Target, a DUF86 domain-containing protein from Muribaculum: MREAIRDRERLLHIDEAIERLLDGSKSRIDEIREGSLEYYGIVKLLEIIGEAVYKLTSDFRDSHAETPWRQIERMRHVLVHGYYTVRYDFIKEVIETDIPILKSQIQKYLSEFD

Starting design, a 65-residue minibinder: MSLEEIDKYIRREVDKIVKEEGKKHKKLRKKYGPEKVTAPGLIVKVLEKAEELVKEVLEELKKEQ

Predicted starting complex, target first:
């Protein structure tokens, strides 16, 4: 019961971070430059998502395996510690393709608590 | 080999890794779909290969000493 409440809270944090990410980048994604304030805001929001994913219980993540939790969590580490490896076109693809899929999954999972 | 030459080499080799993995990623994503082949996965794979490269370079420098 307490773990389920915490998982719901983490899903809400993920959903909020996704909304901020999409609002801040939607029609401007091709105009944002590496090293800009907007770029670092995007990276920070992706880090927030990855941290919230890390804090989900293993029981929850194991029962919702269609979501690539470990890749999202691991991506957070790469965004912090990369060796010239993180390119904006990779981040753009995350936002344009993977984030909408994640949003749909998170919304579905949140409805399970209702 | 100077530190500048080593850094330049690593940057070139990382750029090759990025290009190679990006091409593989595009092919795999078309074949299996975005739910199975993800951009977070690409980002992680590129770092893993870059880490392997750095380890190989460091081992080679140890042999030269």
């Amino acid at each position: 019961m307490r773990e389920a409440i915490r998982d719901r809270e983490r899903l809400l944090h993920i959903d909020e971070a996704i909304e901020r990410l999409l609002d801040g980048s939607k029609s401007r994604i091709d105009e944002i430059r590496e090293g800009s304030l907007e770029y670092y805001g995007i990276v920070k929001l992706l880090e927030i998502i990855g941290e919230a994913v890390y804090k989900l219980t293993s029981d929850f993540r194991d029962s919702h395996a269609e979501t690539p939790w470990r890749q999202i969590e691991r991506m957070r580490h790469v965004l912090v510690h990369g060796y010239y490896t993180v390119r904006y076109d990779f981040i753009k693809e995350v936002i344009e393709t993977d984030i909408p899929i994640l949003k749909s999954q998170i919304q579905k999972y949140l409805s399970e608590f209702d | 080999m100077s530190l500048e030459e080593i850094d330049k080499y690593i940057r070139r080799e990382v750029d090759k890794i990025v290009k190679e993995e990006g091409k593989k990623h595009k092919k795999l994503r078309k074949k299996y779909g975005p739910e199975k082949v993800t951009a977070p996965g690409l980002i992680v794979k590129v770092l893993e290969k870059a880490e392997e490269l750095v380890k190989e370079v460091l081992e080679e420098l140890k042999k030269e000493q």

The site was a mostly helical surface of the target. Met75, Val78, Phe90 and Val94 formed a hydrophobic patch, bordered by Gln71, Arg74, Tyr84, Arg87 and the acidic Glu93 and Asp98. The binder met it with two helices and their connecting loop. Throughout, residues numbered 68 or higher belong to the target and lower numbers to the binder. All structures and binding outcomes were computed, not measured.

## Mutant 1

T38E replaced a loop threonine that hydrogen-bonded to target Gln71. The binder carrying it was predicted to bind far worse than the running best, the starting design. No reliable pose emerged. Glutamate may have forfeited the hydrogen bond while bringing negative charge near Asp98.

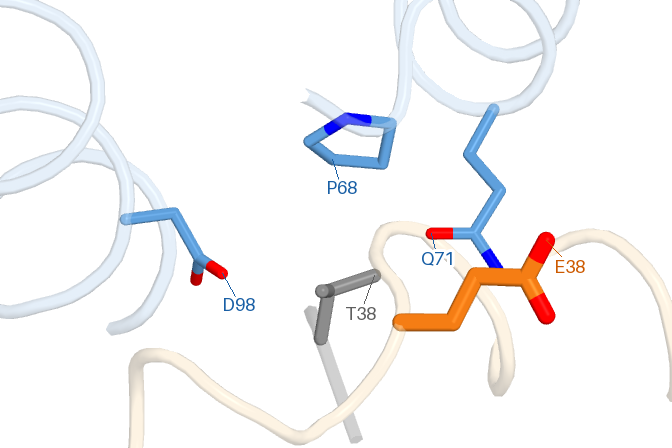
T38E overlaid on the earlier pose near Pro68, Gln71 and Asp98, with the old side chain gray, the new one orange and target residues blue. Only one of the repeated predictions is pictured each time, with dashes for its possible hydrogen bonds; the discussion ignores those that don't recur across predictions.

## Mutant 2

R11K changed a first-helix arginine lying against target Tyr84. Predicted binding placed it about level with the running best, and it was not kept. Lysine retained the contact, plausibly because it is also long and positively charged.

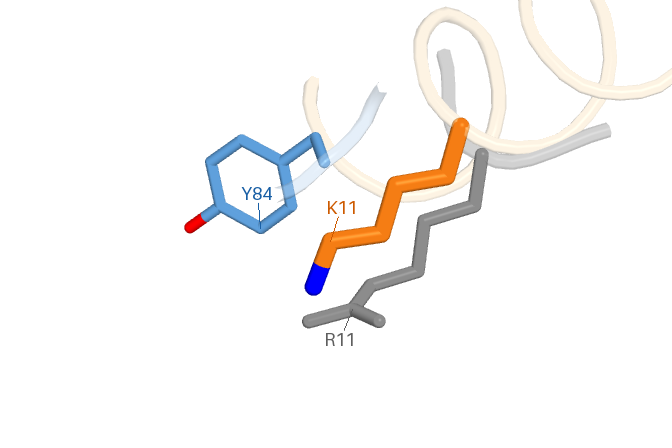
R11K beside target Tyr84.

## Mutant 3

I6L and G22A in the first helix and V54L in the second changed residues with no steady target contact. Predicted affinity rose, and this mutant became the running best. Ala22 grazed Phe90, while both leucines stayed off the target. Alanine may have steadied the helix relative to glycine, but no edit could be credited individually.

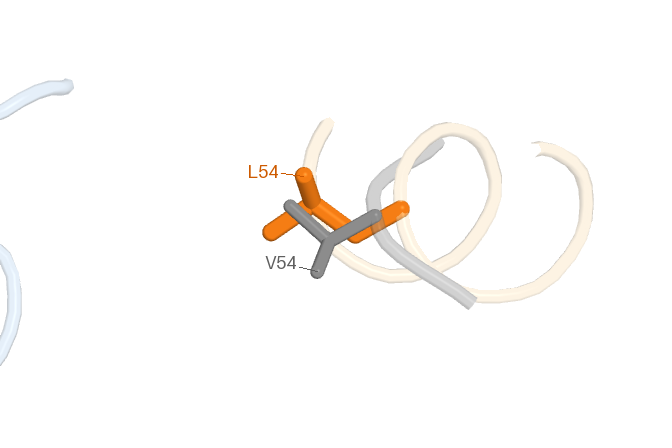
V54L, with no target residue close enough to draw.

## Mutant 4

D7Y, T38H and A39K were combined. Asp7 had brushed Tyr84, Thr38 bonded to Gln71, and Ala39, early in the second helix, lay against Glu93 and Val94 with a backbone hydrogen bond to Asp98. This binder was predicted to underperform the running best by a wide margin, and its placement was uncertain. Larger residues at 38 and 39 may have crowded a close fit.

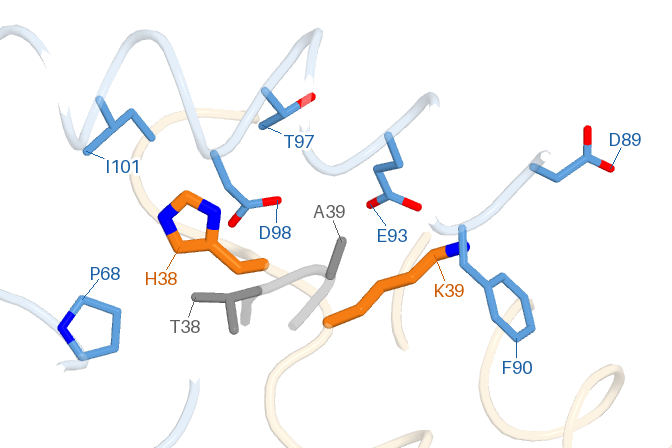
A39K and T38H overlaid on the earlier pose near target Pro68, Glu93 and Asp98.

## Mutant 5

E56K reversed a second-helix charge that had no steady target contact. Its computed binding was roughly level with the running best, which stood. Lys56 also stayed clear of the target, probably explaining the indifference.

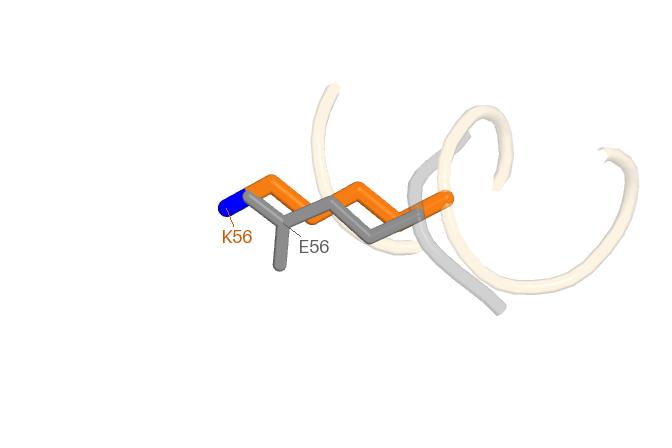
E56K, with no target residue in drawing range.

## Mutant 6

V14I, G41D and V46A altered a valine against Tyr84, a glycine skimming Gln71 and a valine against Thr85 and Phe90, respectively. Predicted affinity fell sharply, with no dependable pose. Charge at a close approach and reduced hydrophobic bulk at 46 were both plausible causes.

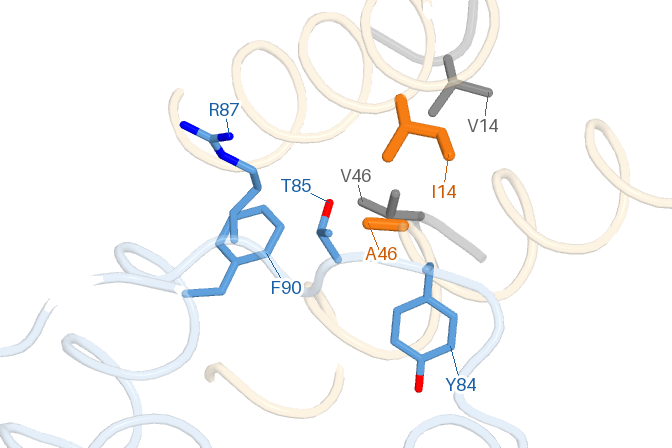
V14I and V46A near target Tyr84, Thr85, Arg87 and Phe90.

## Mutant 7

R29Q replaced a first-helix arginine that rested on Glu93 and formed a salt bridge with it. The mutant was predicted to bind far more weakly than the running best and could not be placed reliably. Neutral glutamine cannot form that bridge, suggesting that pairing with the target's acidic edge mattered.

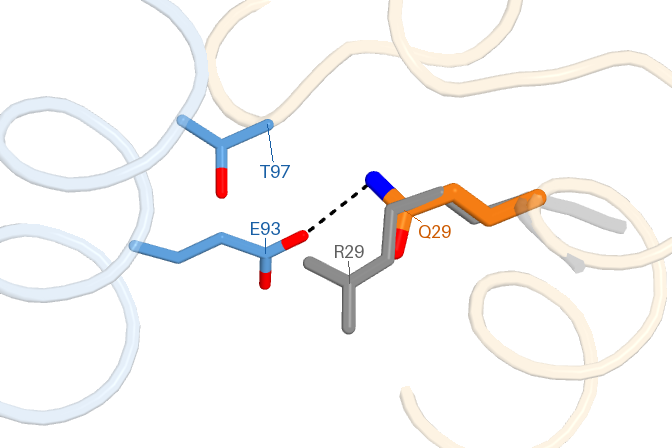
R29Q near target Glu93 and Thr97.

## Mutant 8

A22Y enlarged the first-helix alanine that only grazed Phe90. Modelled binding placed it above the running best, and it was carried forward. Tyr22 packed against Asp89 and Phe90 and hydrogen-bonded to Glu93. A ring bearing a hydroxyl likely suited this boundary between hydrophobic and acidic surface.

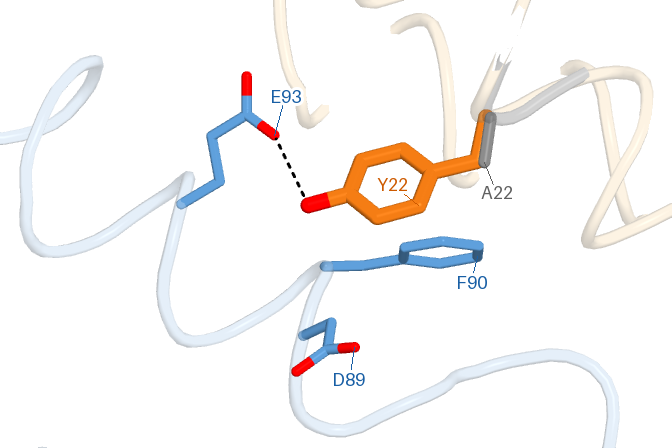
A22Y with target Asp89, Phe90 and Glu93.

## Mutant 9

R11Q, V44K and A50P changed the arginine on Tyr84, a second-helix valine against Arg74 and an alanine just touching Thr85. Predicted affinity dropped steeply, and no trustworthy pose remained. Lysine could have repelled Arg74, and proline, lacking a backbone amide hydrogen, could have disrupted the second helix.

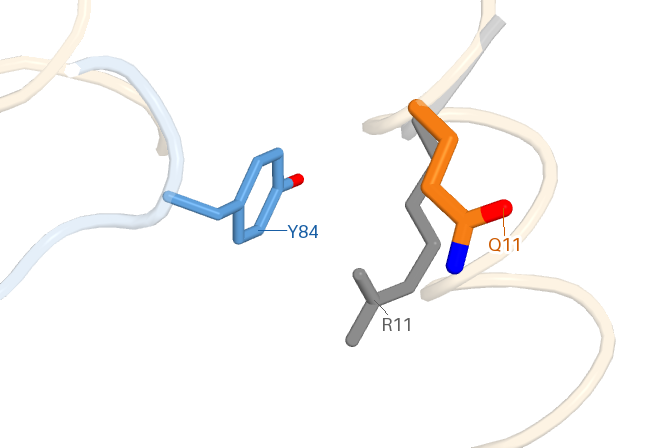
R11Q overlaid on the earlier pose beside target Tyr84.

## Mutant 10

Y22H, P34V and A39P replaced the tyrosine contacting Asp89, Phe90 and Glu93, a loop proline against Ile101, and the alanine whose backbone bonded to Asp98. This binder was expected to fall far short of the running best and had no reliable pose. Proline at 39 could not donate a backbone hydrogen bond, although the other edits may also have contributed.

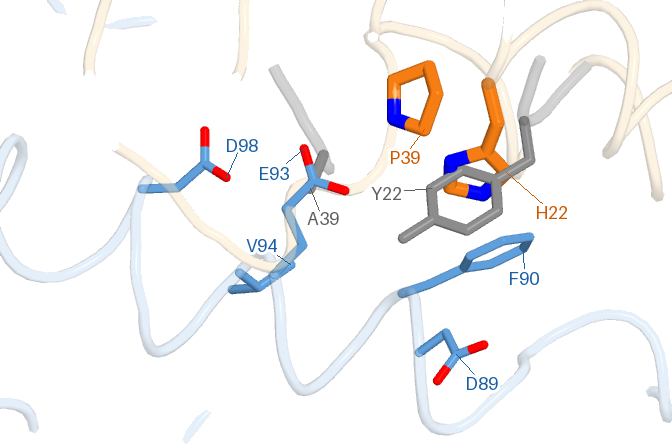
A39P and Y22H overlaid on the earlier pose near target Phe90, Glu93 and Asp98.

## Mutant 11

Y22A, R29K and T38V changed the tyrosine on Phe90, the arginine then bridging Glu93 and Asp98, and the threonine bonded to Gln71. Predicted binding lay far below the running best, with the pose unresolved. Y22A undid an earlier gain and valine lacked threonine's hydroxyl, so the lysine's share was unclear.

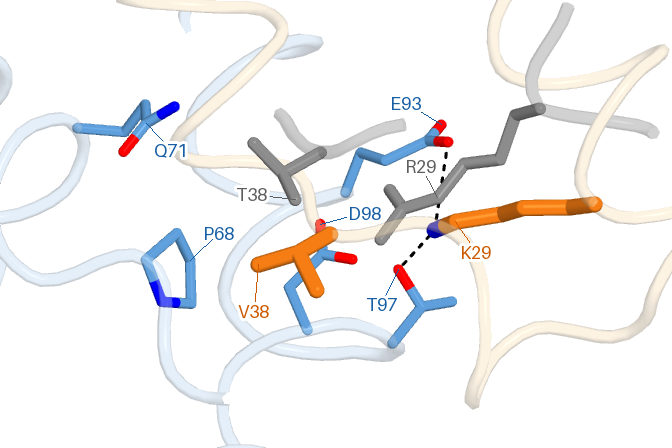
R29K and T38V near target Gln71, Glu93 and Asp98.

## Mutant 12

R11M, L42R and L47A replaced the arginine on Tyr84 and second-helix leucines on Phe90 and Val78, respectively. Predicted affinity fell relative to the running best. Arg42 and Ala47 still touched those partners, but Met11 made no steady contact, and the Val18–Phe90 and Val46–Thr85 contacts disappeared. Together, the edits appeared to loosen the packing.

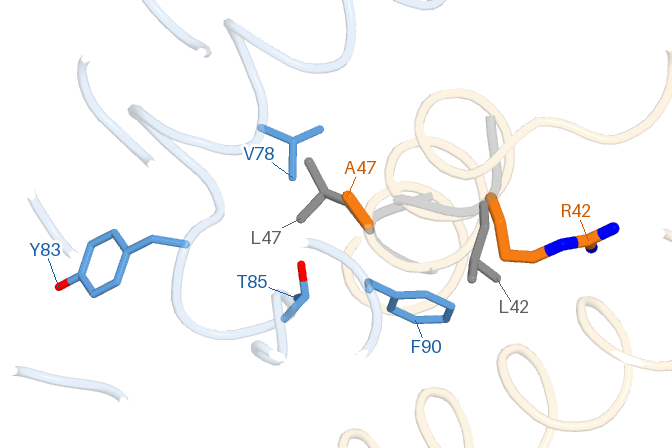
L47A and L42R near target Val78, Tyr83, Thr85 and Phe90.

## Mutant 13

I43Y, V44Q and L47Y altered the second helix, where Ile43 sat on Met75, Val78 and Phe90, Val44 on Arg74, and Leu47 on Val78. The mutant was predicted to bind much worse than the running best and yielded no credible pose. Tyrosine may have overfilled the central position 43, but the effects were not separable.

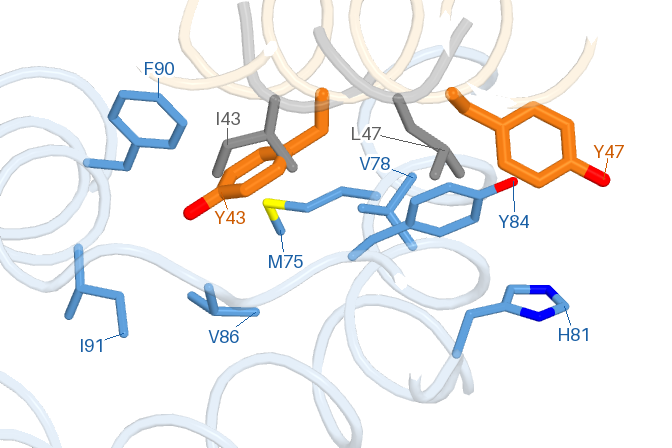
I43Y and L47Y near target Met75, Val78 and Phe90.

## Mutant 14

R29K, L42A and V44G changed the arginine paired with Glu93 and Asp98 and the residues packed on Phe90 and Arg74. Computed binding placed the mutant far below the running best, without a dependable pose. Trimming positions 42 and 44 probably removed packing, and lysine may have imitated arginine's bridges poorly.

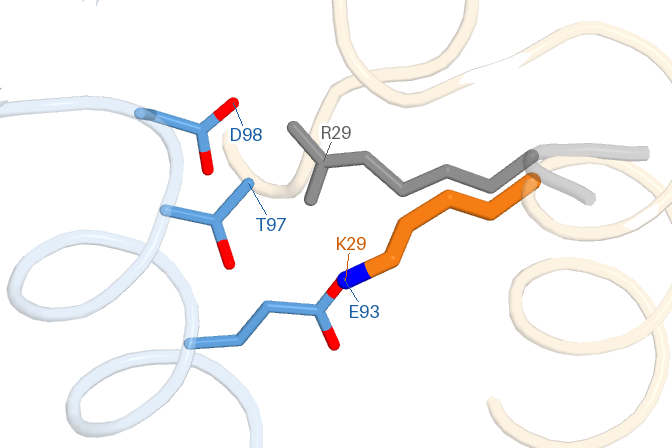
R29K near target Glu93, Thr97 and Asp98.

## Mutant 15

R11K, L47V and E51L replaced the arginine on Tyr84, the leucine on Val78 and a second-helix glutamate with no steady contact. Predicted affinity declined. Val47 touched Val78 and Tyr83, Leu51 brushed Tyr83, and Asp15 gained a hydrogen bond to Tyr84, while Lys11 lost steady contact. These mixed changes did not clearly explain the decline.

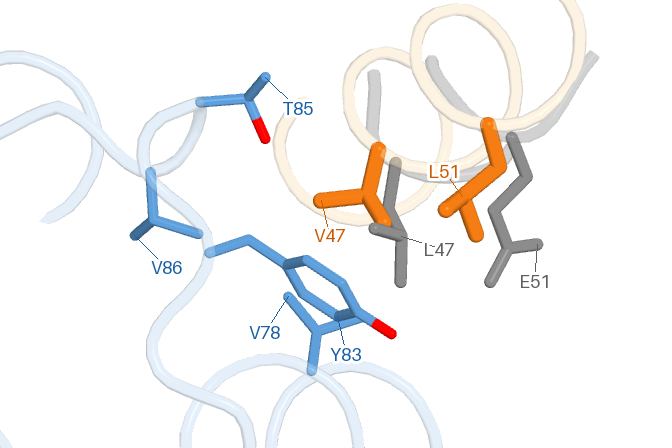
L47V and E51L near target Val78, Tyr83, Thr85 and Val86.

## Mutant 16

Y22L, L42A and E48N changed both Tyr22 and Leu42, which flanked Phe90, and a second-helix glutamate salt-bridged to Arg74. This binder was predicted to trail the running best badly, and its pose was indeterminate. Reduced cover on Phe90 and the loss of polar links to Glu93 and Arg74 could each have contributed.

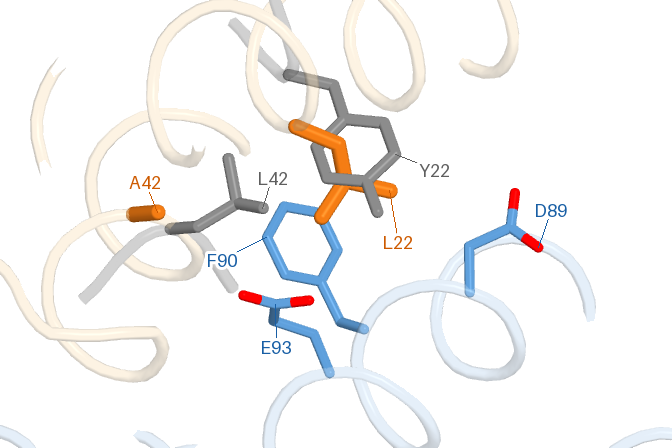
Y22L and L42A near target Asp89, Phe90 and Glu93.

## Mutant 17

L47D introduced an acid in place of the leucine on Val78. Modelled binding put it below the running best. Asp47 still touched Val78, and Ile43–Val86 and Leu54–Tyr83 contacts appeared, but Tyr22–Asp89 and Val46–Thr85 were lost. A carboxylate was probably a poor partner for this nonpolar surface.

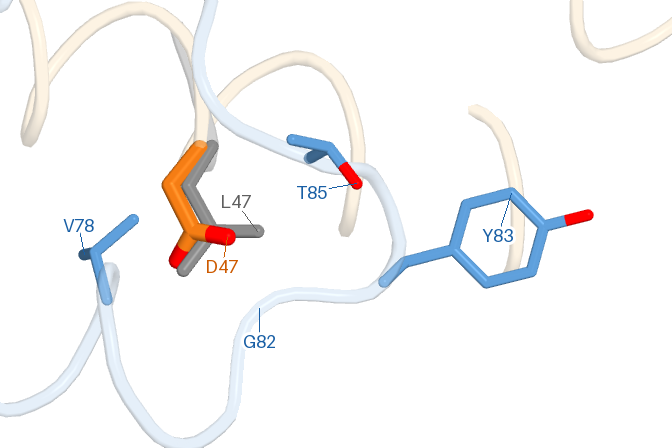
L47D near target Val78, Gly82, Tyr83 and Thr85.

## Mutant 18

R11V shortened the first-helix residue resting on Tyr84. Predicted affinity fell, and the edit was dropped. Val11 made no steady target contact, presumably being too short to reach the ring.

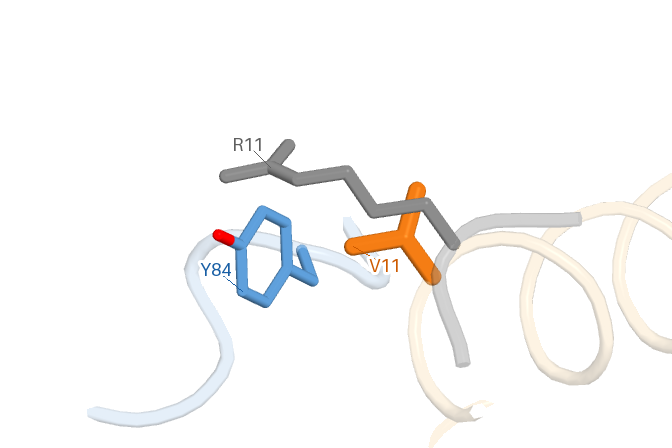
R11V beside target Tyr84.

## Mutant 19

L47W placed a large aromatic residue where leucine had touched Val78. The binder carrying it was predicted to outperform the running best by a wide margin and replaced it. Trp47 spanned His77, Val78 and Gly82. Val14 gained contact with Thr85, Ala50 packed on Tyr84 and Glu51 hydrogen-bonded to it, while the Arg11–Tyr84 and Val46–Thr85 contacts were lost. The broad indole likely covered surface that leucine could not, including the room left by Gly82.

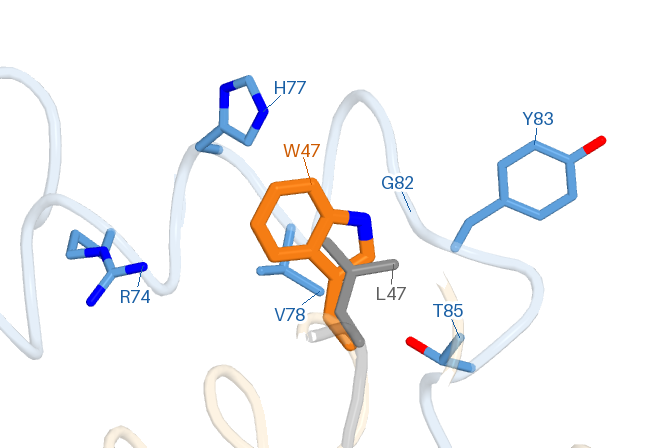
L47W near target His77, Val78, Gly82 and Tyr83.

## Overall best and design guidance

The overall best, mutant 19, carried I6L, G22Y, L47W and V54L. It had a confidently modelled interface and was predicted to bind far better than the starting design.

Final sequence: MSLEELDKYIRREVDKIVKEEYKKHKKLRKKYGPEKVTAPGLIVKVWEKAEELLKEVLEELKKEQ

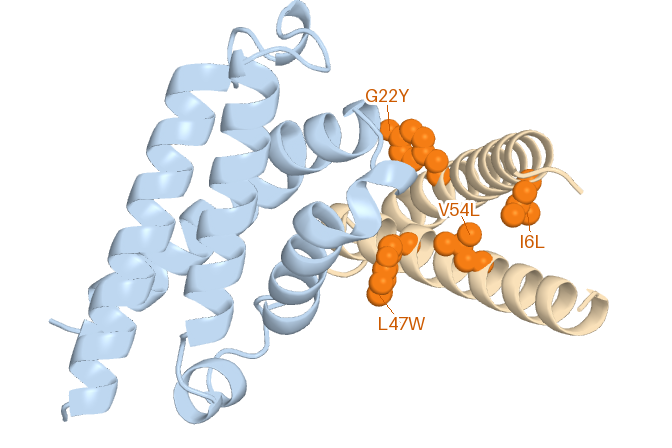
The final complex, with the target pale blue, the binder pale orange and side chains differing from the start as orange spheres.

The predictions favored large aromatics at the edges of the target's hydrophobic patch: tryptophan at binder position 47 over His77, Val78 and Gly82, and tyrosine at 22 against Phe90 and Glu93. Single edits also supported keeping Arg29 beside Glu93 and Thr38 beside Gln71. Lysine was tolerated at 11 whereas valine was not, although Arg11 no longer packed on Tyr84 in the final model.

The modelled core relied on compact Ala39 and Pro40 near Val94 and Asp98, with aliphatic Val18, Leu42, Ile43 and Val46 around Phe90. Asp15 and Glu48 paired with target Arg87 and Arg74. Support for these positions came only from contacts or combined edits.

The predictions argued against acids at 38 or 47 and glutamine at 29. Less certainly, they disfavored added bulk at 39 or 43, trimming the core's hydrophobic side chains, and new prolines in the second helix.